# Substitutions in an antibody Fv against a DUF2171 domain-containing protein

The starting design was an antibody Fv set against a DUF2171 domain-containing protein, with its heavy-chain CDR-H2 and CDR-H3 loops supplying most of the contacts.

Target sequence: MTTVNPSDIKEHASVIASDGTQVGKVDHLEGQDSIKLTRSDDENNEHHLIPLSWVSEVNGDQVMLNKTADEVHNQWTTL

Starting design: VH: EVQLVESGGGLVQPGGSLRLSCAASGFTFSDYSMNWVRQAPGKGLEWVSYINNDGLLIYYADSVKGRFTISRDNAKNSLYLQMNSLRAEDTAVYYCARVEKRIVGYTLAYGMDYWGQGTLVTVSS VL: DIVMTQSPLSLPVTPGEPASISCRSSQSLKPSGGHYFVDWYLQKPGQSPQLLIYLDSNRDSGVPDRFSGSGSGTDFTLKISRVEAEDVGVYYCMQNSYLNTFGQGTRLEIK

Structure prediction before any mutation:
């Protein structure tokens, strides 16, 4: 979404899928076009990357996506 | 074989407009982000604009913001740069460059691994 | 904006000898995964630029191993262990941690 300013995306912000599911928290902006999420609390303790183009809106400490949680988990990049 | 071919350069008066094209072949264009990079005669490289693979994320250098518009048509394997309100300092060879994103350990690389031959834009009275 | 400052701007080298090009950023660059977002490009006379090094130290495909990159924070270096005649051209560093910013270039010449 070209109207979202990347500088509005705060470290530690909650990342919310379009269905309302939290899919992670922002670690930091990665490179030119991605958000790196914090490591998950369990499982494989992995970082994931999501494209900035998935962001539909930033509301304070929440980053809203235009993808459902299932789409996010099926399409995000695991590092 | 990966190829990028720029076109649309030429001589234009200050305040005029030009539209540059970059034709891509030999790879799946819609998988790649692209940059425009320019080089004034006898000078160094200057990044101009970035567009991601689906066209939804766009960045501009401050020097061109508000005057230039980057776009792409993935169905035509083409990248564009609409240049309005041209100034003498916009005189340069304009290159399109492909961004090859690679996973390197725990991050991404954004190297520009293929560049076109460039097209010359001259802004002069 | 992040400014990348290269030194030297002109680098005459005797064939077979090493060369070193420095690139300094105006602010400390943030690493990710142990790497810095700094690329090196070579523009040979009359040619388009070509990628040499990405993510501070990784050689692009086909780049000879006499080229190496290193650095951290604000200071980055491209080294050529033994310069050959084909290495003539202008070398650019570029940060891509925040937007994209090239250094001003280092012209490498055979003396």
């Amino acid at each position: 979404m070209t109207t979202v300013n990347p500088s509005d995306i705060k470290e530690h912000a909650s990342v919310i899928a379009s269905d309302g599911t939290q899919v992670g928290k922002v670690d930091h902006l990665e490179g030119q076009d991605s958000i790196k999420l914090t490591r998950s609390d369990d499982e494989n303790n992995e970082h994931h990357l999501i494209p900035l183009s998935w962001v539909s809106e930033v509301n304070g400490d929440q980053v809203m996506l235009n993808k459902t949680a299932d789409e996010v988990h099926n399409q995000w990049t695991t590092l | 074989e990966v190829q990028l071919v720029e076109s649309g350069g030429g001589l234009v008066q200050p305040g005029g407009s030009l539209r540059l094209s970059c034709a891509a072949s030999g790879f799946t264009f819609s998988d790649y982000s692209m940059n425009w990079v320019r080089q004034a005669p006898g000078k160094g490289l200057e990044w101009v604009s970035y567009i991601n693979n689906d066209g939804l994320l766009i960045y501009y250098a401050d020097s061109v913001k508000g005057r230039f518009t980057i776009s792409r048509d993935n169905a035509k394997n083409s990248l564009y740069l609409q240049m309005n309100s041209l100034r003498a300092e916009d005189t340069a060879v304009y290159y399109c460059a492909r961004v090859e994103k690679r996973i390197v350990g725990y991050t991404l690389a954004y190297g520009m691994d293929y560049w076109g031959q460039g097209t010359l834009v001259t802004v002069s009275s | 904006d992040i400014v990348m400052t290269q030194s030297p701007l002109s680098l005459p080298v005797t064939p077979g000898e090493p060369a070193s090009i420095s690139c300094r950023s105006s602010q400390s660059l943030k690493p990710s995964g142990g790497h810095y977002f700094v690329d090196w490009y070579l523009q040979k006379p009359g040619q388009s630029p070509q990628l040499l090094i990405y993510l501070d130290s990784n050689r692009d495909s086909g780049v000879p191993d006499r080229f190496s990159g290193s650095g951290s924070g604000t200071d980055f270096t491209l080294k050529i262990s033994r310069v050959e005649a084909e290495d003539v051209g202008v070398y650019y560093c570029m940060q891509n941690s925040y937007l994209n910013t090239f250094g001003q270039g280092t012209r490498l010449e055979i003396k």

Numbering runs sequentially along each chain and follows no antibody scheme. All structures and binding effects here were predicted by computation, not observed in experiments.

The Fv sat over the target's Glu30–Asp33 stretch. Heavy-chain Tyr50 and Tyr110 hydrogen-bonded to target Asp33, and heavy-chain Lys101 formed a salt bridge with it. Light-chain Ser32 hydrogen-bonded to target Glu30 and Lys36. This design was the first baseline, the best so far, on which mutants were built and judged.

## Heavy-chain Y50T/N52H/K101R/Y106W

Predicted binding strength for this mutant was lower than for the baseline. No reliable pose emerged, so its contacts could not be read. The substitutions altered Tyr50 and Lys101, both partners of target Asp33, but no single change could be blamed.

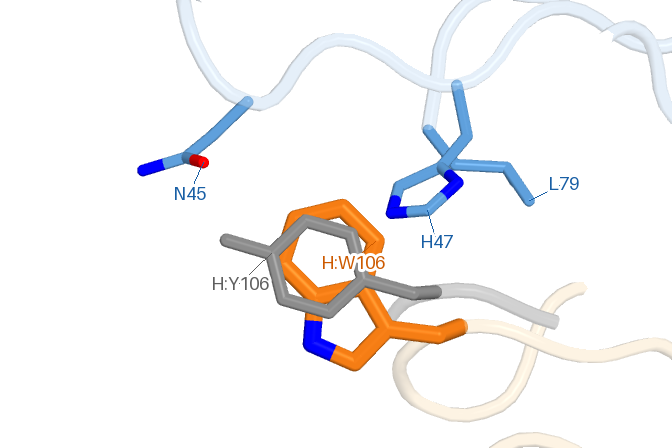
Heavy-chain Y106W near target Asn45, His47 and Leu79, with the old side chain gray, the new one orange and target residues blue. Here and below, any dashes link polar atoms that lie close in one sampled model; the description keeps to bonds found in a majority of the models.

## Heavy-chain T107P/Y110W

Grafting this pair onto the baseline greatly loosened its predicted grip, and the pose became uncertain. Proline cannot reproduce the hydrogen bond from Thr107 to target Glu30, and tryptophan may have been too bulky where Tyr110 lay against target Gly31–Asp33.

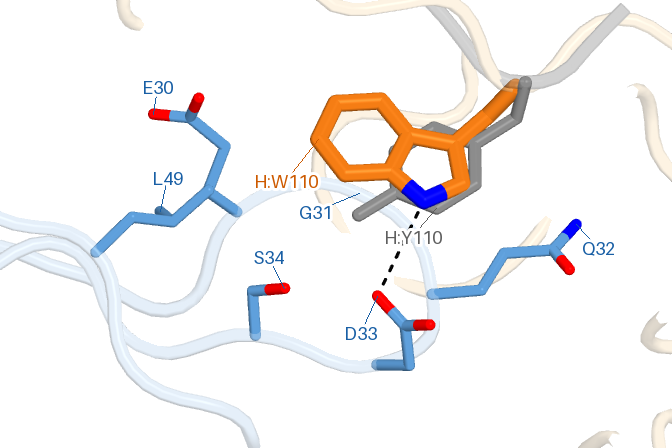
Heavy-chain Y110W with target Glu30–Ser34 and Leu49.

## Heavy-chain N52Y/Y110T and light-chain S97D

This mutant was a keeper, predicted to bind far better, and became the baseline. In CDR-H2, Asn52 had only grazed target Ser53, whereas the larger Tyr52 packed against target Asp33, Pro51 and Ser53. Thr110 gave up the old tyrosine's contacts, and light-chain Asp97 remained peripheral. The new aromatic packing plausibly helped, though it was not tested alone.

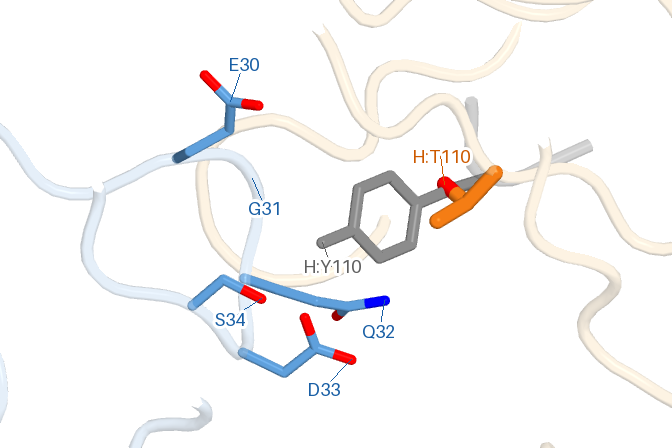
Heavy-chain Y110T with target Glu30–Ser34.

## Heavy-chain Y106L and light-chain L99R

These substitutions made the Fv bind better in the model, and both were carried forward. Leu106 preserved the tyrosine's backbone hydrogen bond to target Lys36 and its packing against target Leu79, so the ring seemed dispensable. In CDR-L3, Arg99 gained a hydrogen bond to target Gln32, but through its backbone, leaving the role of its charge unclear.

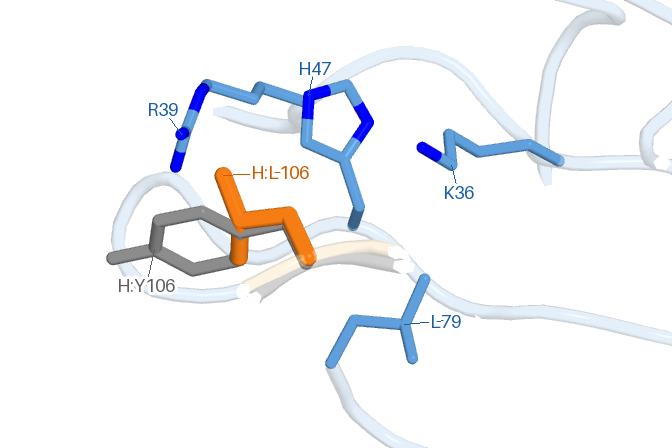
Heavy-chain Y106L with target Lys36, Arg39, His47 and Leu79.

## Heavy-chain Y59F/L108I

Binding was predicted to be weaker than for the baseline. Phe59 still lay against target Gln32 but lacked the hydroxyl that had bonded to its backbone, while Ile108 kept the leucine's contacts with target Glu30 and Leu49. Light-chain Arg99 also lost its bond to Gln32. In this pose, the lost hydrogen bonds may have been the cost.

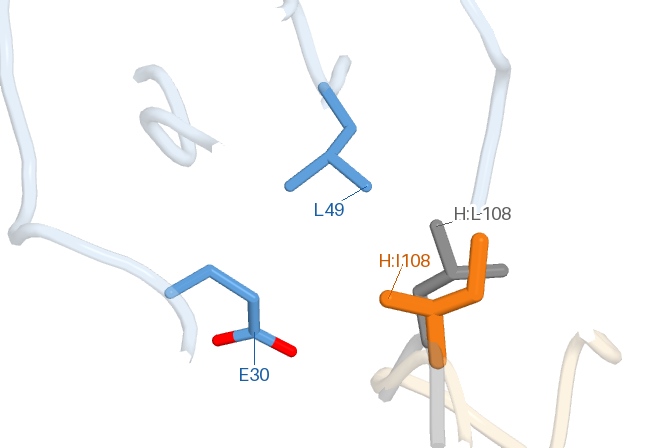
Heavy-chain L108I with target Glu30 and Leu49.

## Heavy-chain L57I/Y59F/L108I and light-chain P31S

Adding these four substitutions tightened the predicted grip, giving a new baseline. The pose shifted. Heavy-chain position 57 moved from target Asp33, Leu52 and Ser53 to Val4 and Pro6, and Phe59 also settled on Pro6, a nonpolar surface suited to a ring without a hydroxyl. Heavy-chain Ile108 now lay against target Asp33, while Tyr52 replaced Tyr50 as that residue's hydrogen-bond partner and also bonded to the target Gln32 backbone. Light-chain Ser31 made little contact.

Y59F/L108I had just fared worse alone, so L57I, P31S or both made the difference, perhaps by favoring this new fit.

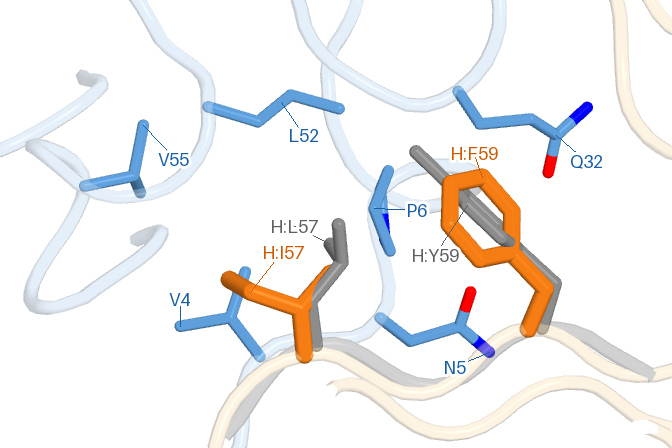
Heavy-chain L57I/Y59F with target Val4, Asn5, Pro6, Gln32, Leu52 and Val55, the old binder laid onto the new pose.

## Heavy-chain I57L and light-chain S32D/F37L

This mutant was dropped, with far weaker predicted binding. Light-chain Ser32 had hydrogen-bonded to target Glu30. Asp32 instead formed a salt bridge with target Lys36 but sat near the like charge of target Asp27, a likely repulsion. Leu37 lost the phenylalanine's packing against target Glu30 and Gly31. The pose also shifted, returning heavy-chain Leu57 to target Asp33 and Leu52.

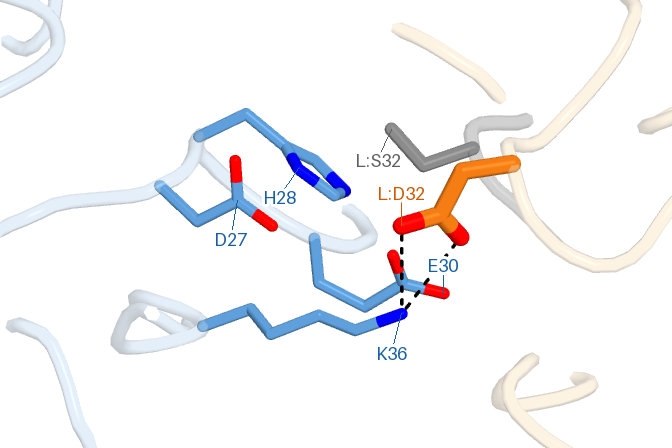
Light-chain S32D with target Asp27, His28, Glu30 and Lys36, the old binder laid onto the new pose.

## Heavy-chain I58L and light-chain D97Y

The pair left predicted binding about the same, and the baseline stood. Leu58 kept the packing against target Thr3 and the backbone pairing with target Val4. Tyr97 retained its backbone bond to target Gly31, trading the aspartate's side-chain bond there for a hydrogen bond to target His28 and packing against Glu30. Reliance on backbone bonds may explain the tolerance at both positions.

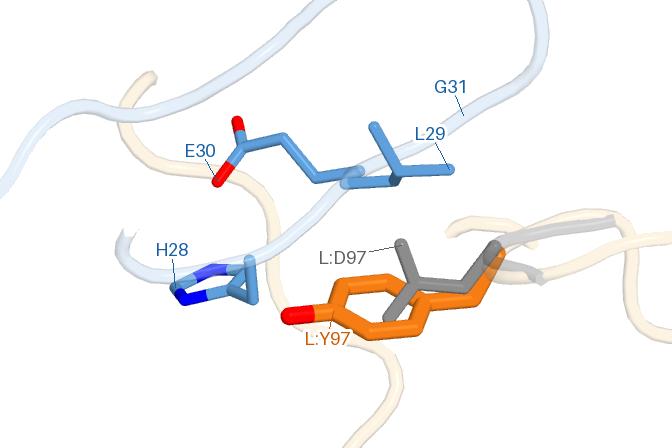
Light-chain D97Y with target His28–Gly31.

## Heavy-chain Y52I/T110A and light-chain S32G/R99K

Predicted binding strength fell far below the baseline. Heavy-chain Ile52 could not make the tyrosine's hydrogen bonds to target Gln32 and Asp33. Light-chain Gly32 kept only a backbone bond to target Glu30, losing the serine's side-chain bond and its packing against target Leu79. Lys99 merely brushed target Gln32, though Ala110 still packed there. Losing the hydroxyls at 52 and 32 probably contributed.

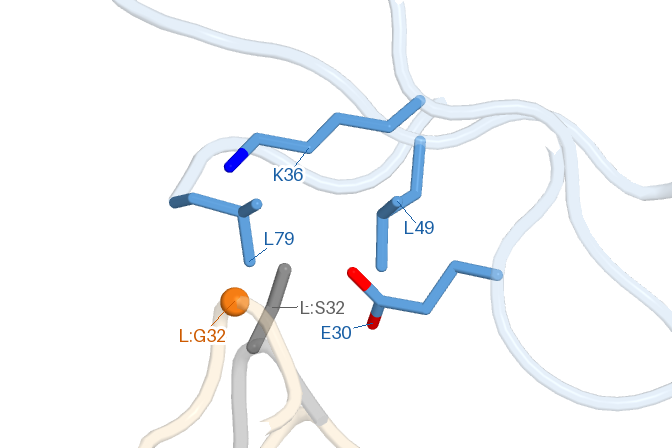
Light-chain S32G with target Glu30, Lys36, Leu49 and Leu79.

## Heavy-chain I57F/L106M

These substitutions sharply loosened the modelled grip. Phe57 reached beyond target Val4 and Pro6 to Ile9, Leu52 and Val55, and Met106 packed against target Leu79 instead of Thr77. However, heavy-chain Tyr52 lost its bond to the target Gln32 backbone, and light-chain Asp97 its backbone pairing with target Gly31. The larger ring may have gained hydrophobic contact at the expense of the central fit.

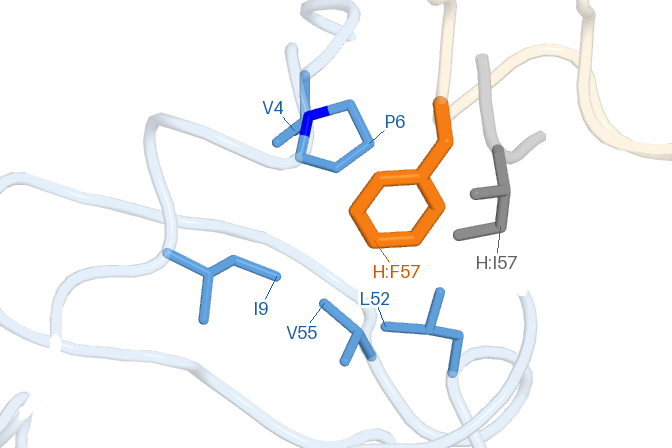
Heavy-chain I57F with target Val4, Pro6, Ile9, Leu52 and Val55.

## Heavy-chain F59I and light-chain S32T/Y98N/N100S

This mutant was predicted to bind worse and was set aside. Ile59 still touched target Pro6, Thr32 kept the serine's bonds to target Glu30, and Ser100 gained a bond to target Gln32. Asn98 lost the tyrosine's hydrogen bond to target Ser7 and took up backbone bonds to target Gly31 and Gln32, while its light-chain neighbors Asp97 and Arg99 lost theirs. These exchanges did not clearly explain the decline.

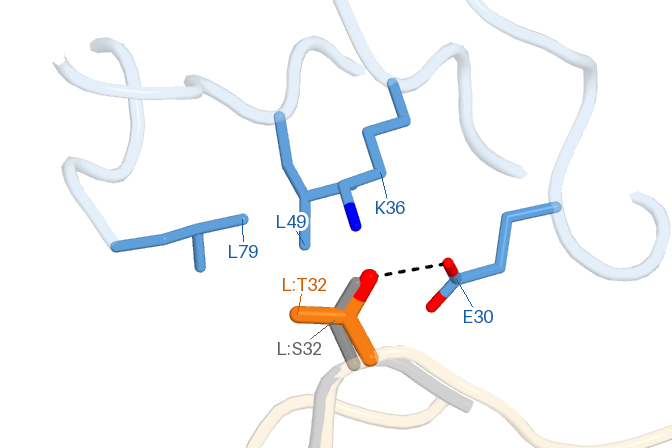
Light-chain S32T with target Glu30, Lys36, Leu49 and Leu79.

## Heavy-chain I57L and light-chain D97S/Y98F/R99L

This set made the Fv bind worse in the model. Leu57 stayed on target Val4 and Pro6 and added Leu52, so leucine did not by itself force the earlier pose. The likelier cost lay in CDR-L3, where Ser97 lost the side-chain bond to target Gly31, Phe98 the bond to target Ser7, and Leu99 the backbone bond to target Gln32.

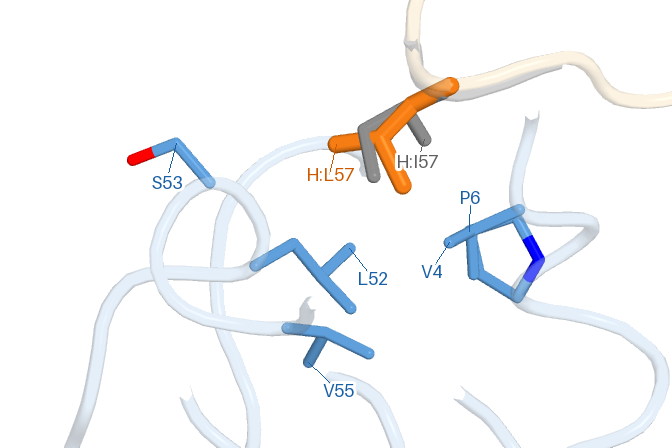
Heavy-chain I57L with target Val4, Pro6, Leu52, Ser53 and Val55.

## Heavy-chain L106R and light-chain G33F

Predicted binding was roughly level with the baseline, which was retained. Arg106 largely gave up the leucine's packing against target Thr77, while Phe33 added packing against target Leu49 and Leu79 where glycine had offered no side chain. The effects may have cancelled, or both may have been small.

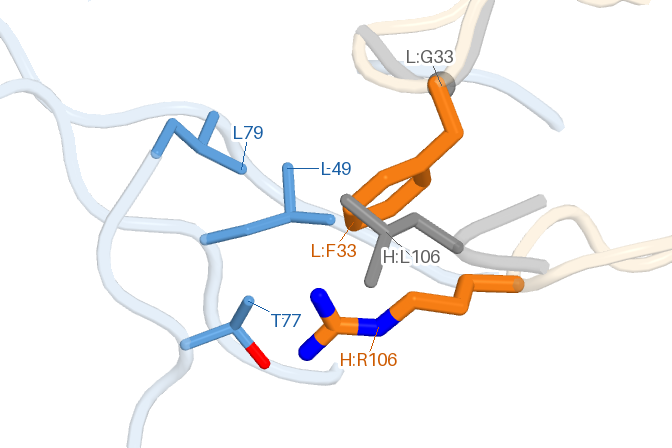
Light-chain G33F and heavy-chain L106R with target Leu49, Thr77 and Leu79.

## Heavy-chain G55R/F59L

Grafting on this pair greatly weakened the predicted grip. Arg55, like the glycine, hardly reached target Thr3, and Leu59 still touched target Pro6. Elsewhere, heavy-chain Ile57 slipped off target Val4, and light-chain Tyr98 and Arg99 lost their bonds to target Ser7 and Gln32. Replacing a flexible glycine or a broad ring may have unsettled the fit, but the local contacts did not show how.

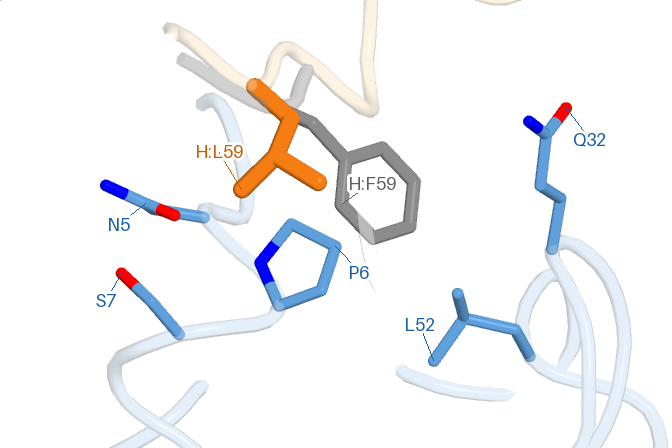
Heavy-chain F59L with target Asn5, Pro6, Ser7, Gln32 and Leu52.

## Heavy-chain F59Y and light-chain S32G

This mutant was discarded, with much weaker predicted binding. The pose shifted, and Tyr59 left target Pro6 to bond with the target Gln32 backbone again. Heavy-chain Tyr52 lost its hydrogen bonds to target Gln32 and Asp33, and light-chain Gly32 lost the serine's hold on target Glu30 and Leu79. The restored hydroxyl may have favored the earlier pose, though S32G could also account for the decline.

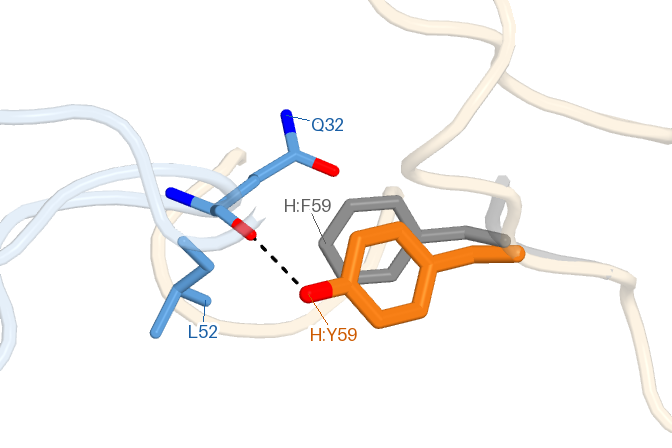
Heavy-chain F59Y with target Gln32 and Leu52, the old binder laid onto the new pose.

## The final design and the target's preferences

The best design carried heavy-chain N52Y/L57I/Y59F/Y106L/L108I/Y110T and light-chain P31S/S97D/L99R. It was predicted to bind far better than the start, with a confidently modelled interface.

Final design: VH: EVQLVESGGGLVQPGGSLRLSCAASGFTFSDYSMNWVRQAPGKGLEWVSYIYNDGLIIFYADSVKGRFTISRDNAKNSLYLQMNSLRAEDTAVYYCARVEKRIVGLTIATGMDYWGQGTLVTVSS VL: DIVMTQSPLSLPVTPGEPASISCRSSQSLKSSGGHYFVDWYLQKPGQSPQLLIYLDSNRDSGVPDRFSGSGSGTDFTLKISRVEAEDVGVYYCMQNDYRNTFGQGTRLEIK

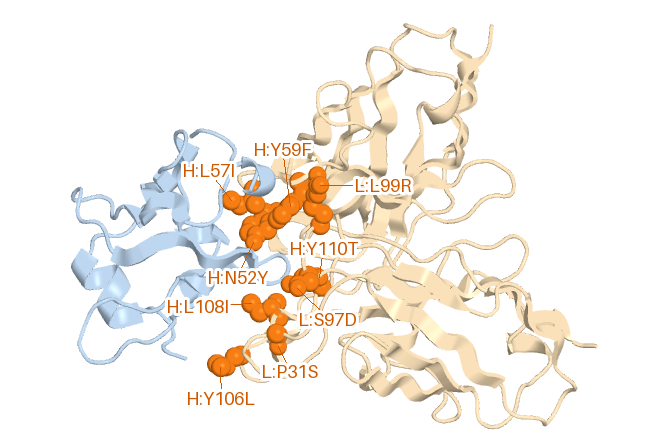
The whole final complex, with the target pale blue, the binder pale orange and side chains that differ from the start as orange spheres.

The predictions favored a polar hold on the target's Glu30–Asp33 stretch. That meant a hydrogen-bonding aromatic at heavy-chain 52, a positive charge at heavy-chain 101 facing target Asp33, and a small hydroxyl side chain at light-chain 32 facing target Glu30. Light-chain Phe37 packed alongside, CDR-L3 supplied backbone bonds to target Gly31 and Gln32, and light-chain Tyr98 reached target Ser7.

They also favored nonpolar cover for target Val4 and Pro6, with a medium-sized aliphatic residue at heavy-chain 57, phenylalanine at 59, and backbone pairing to Val4 from 56 and 58. Heavy-chain 58 and 106 and light-chain 33 and 97 appeared more forgiving.

The predictions argued against aspartate or glycine at light-chain 32, a bulky ring at heavy-chain 57, and replacing heavy-chain Tyr52 or Phe59. Each was tested only alongside other substitutions, so these remain inferences.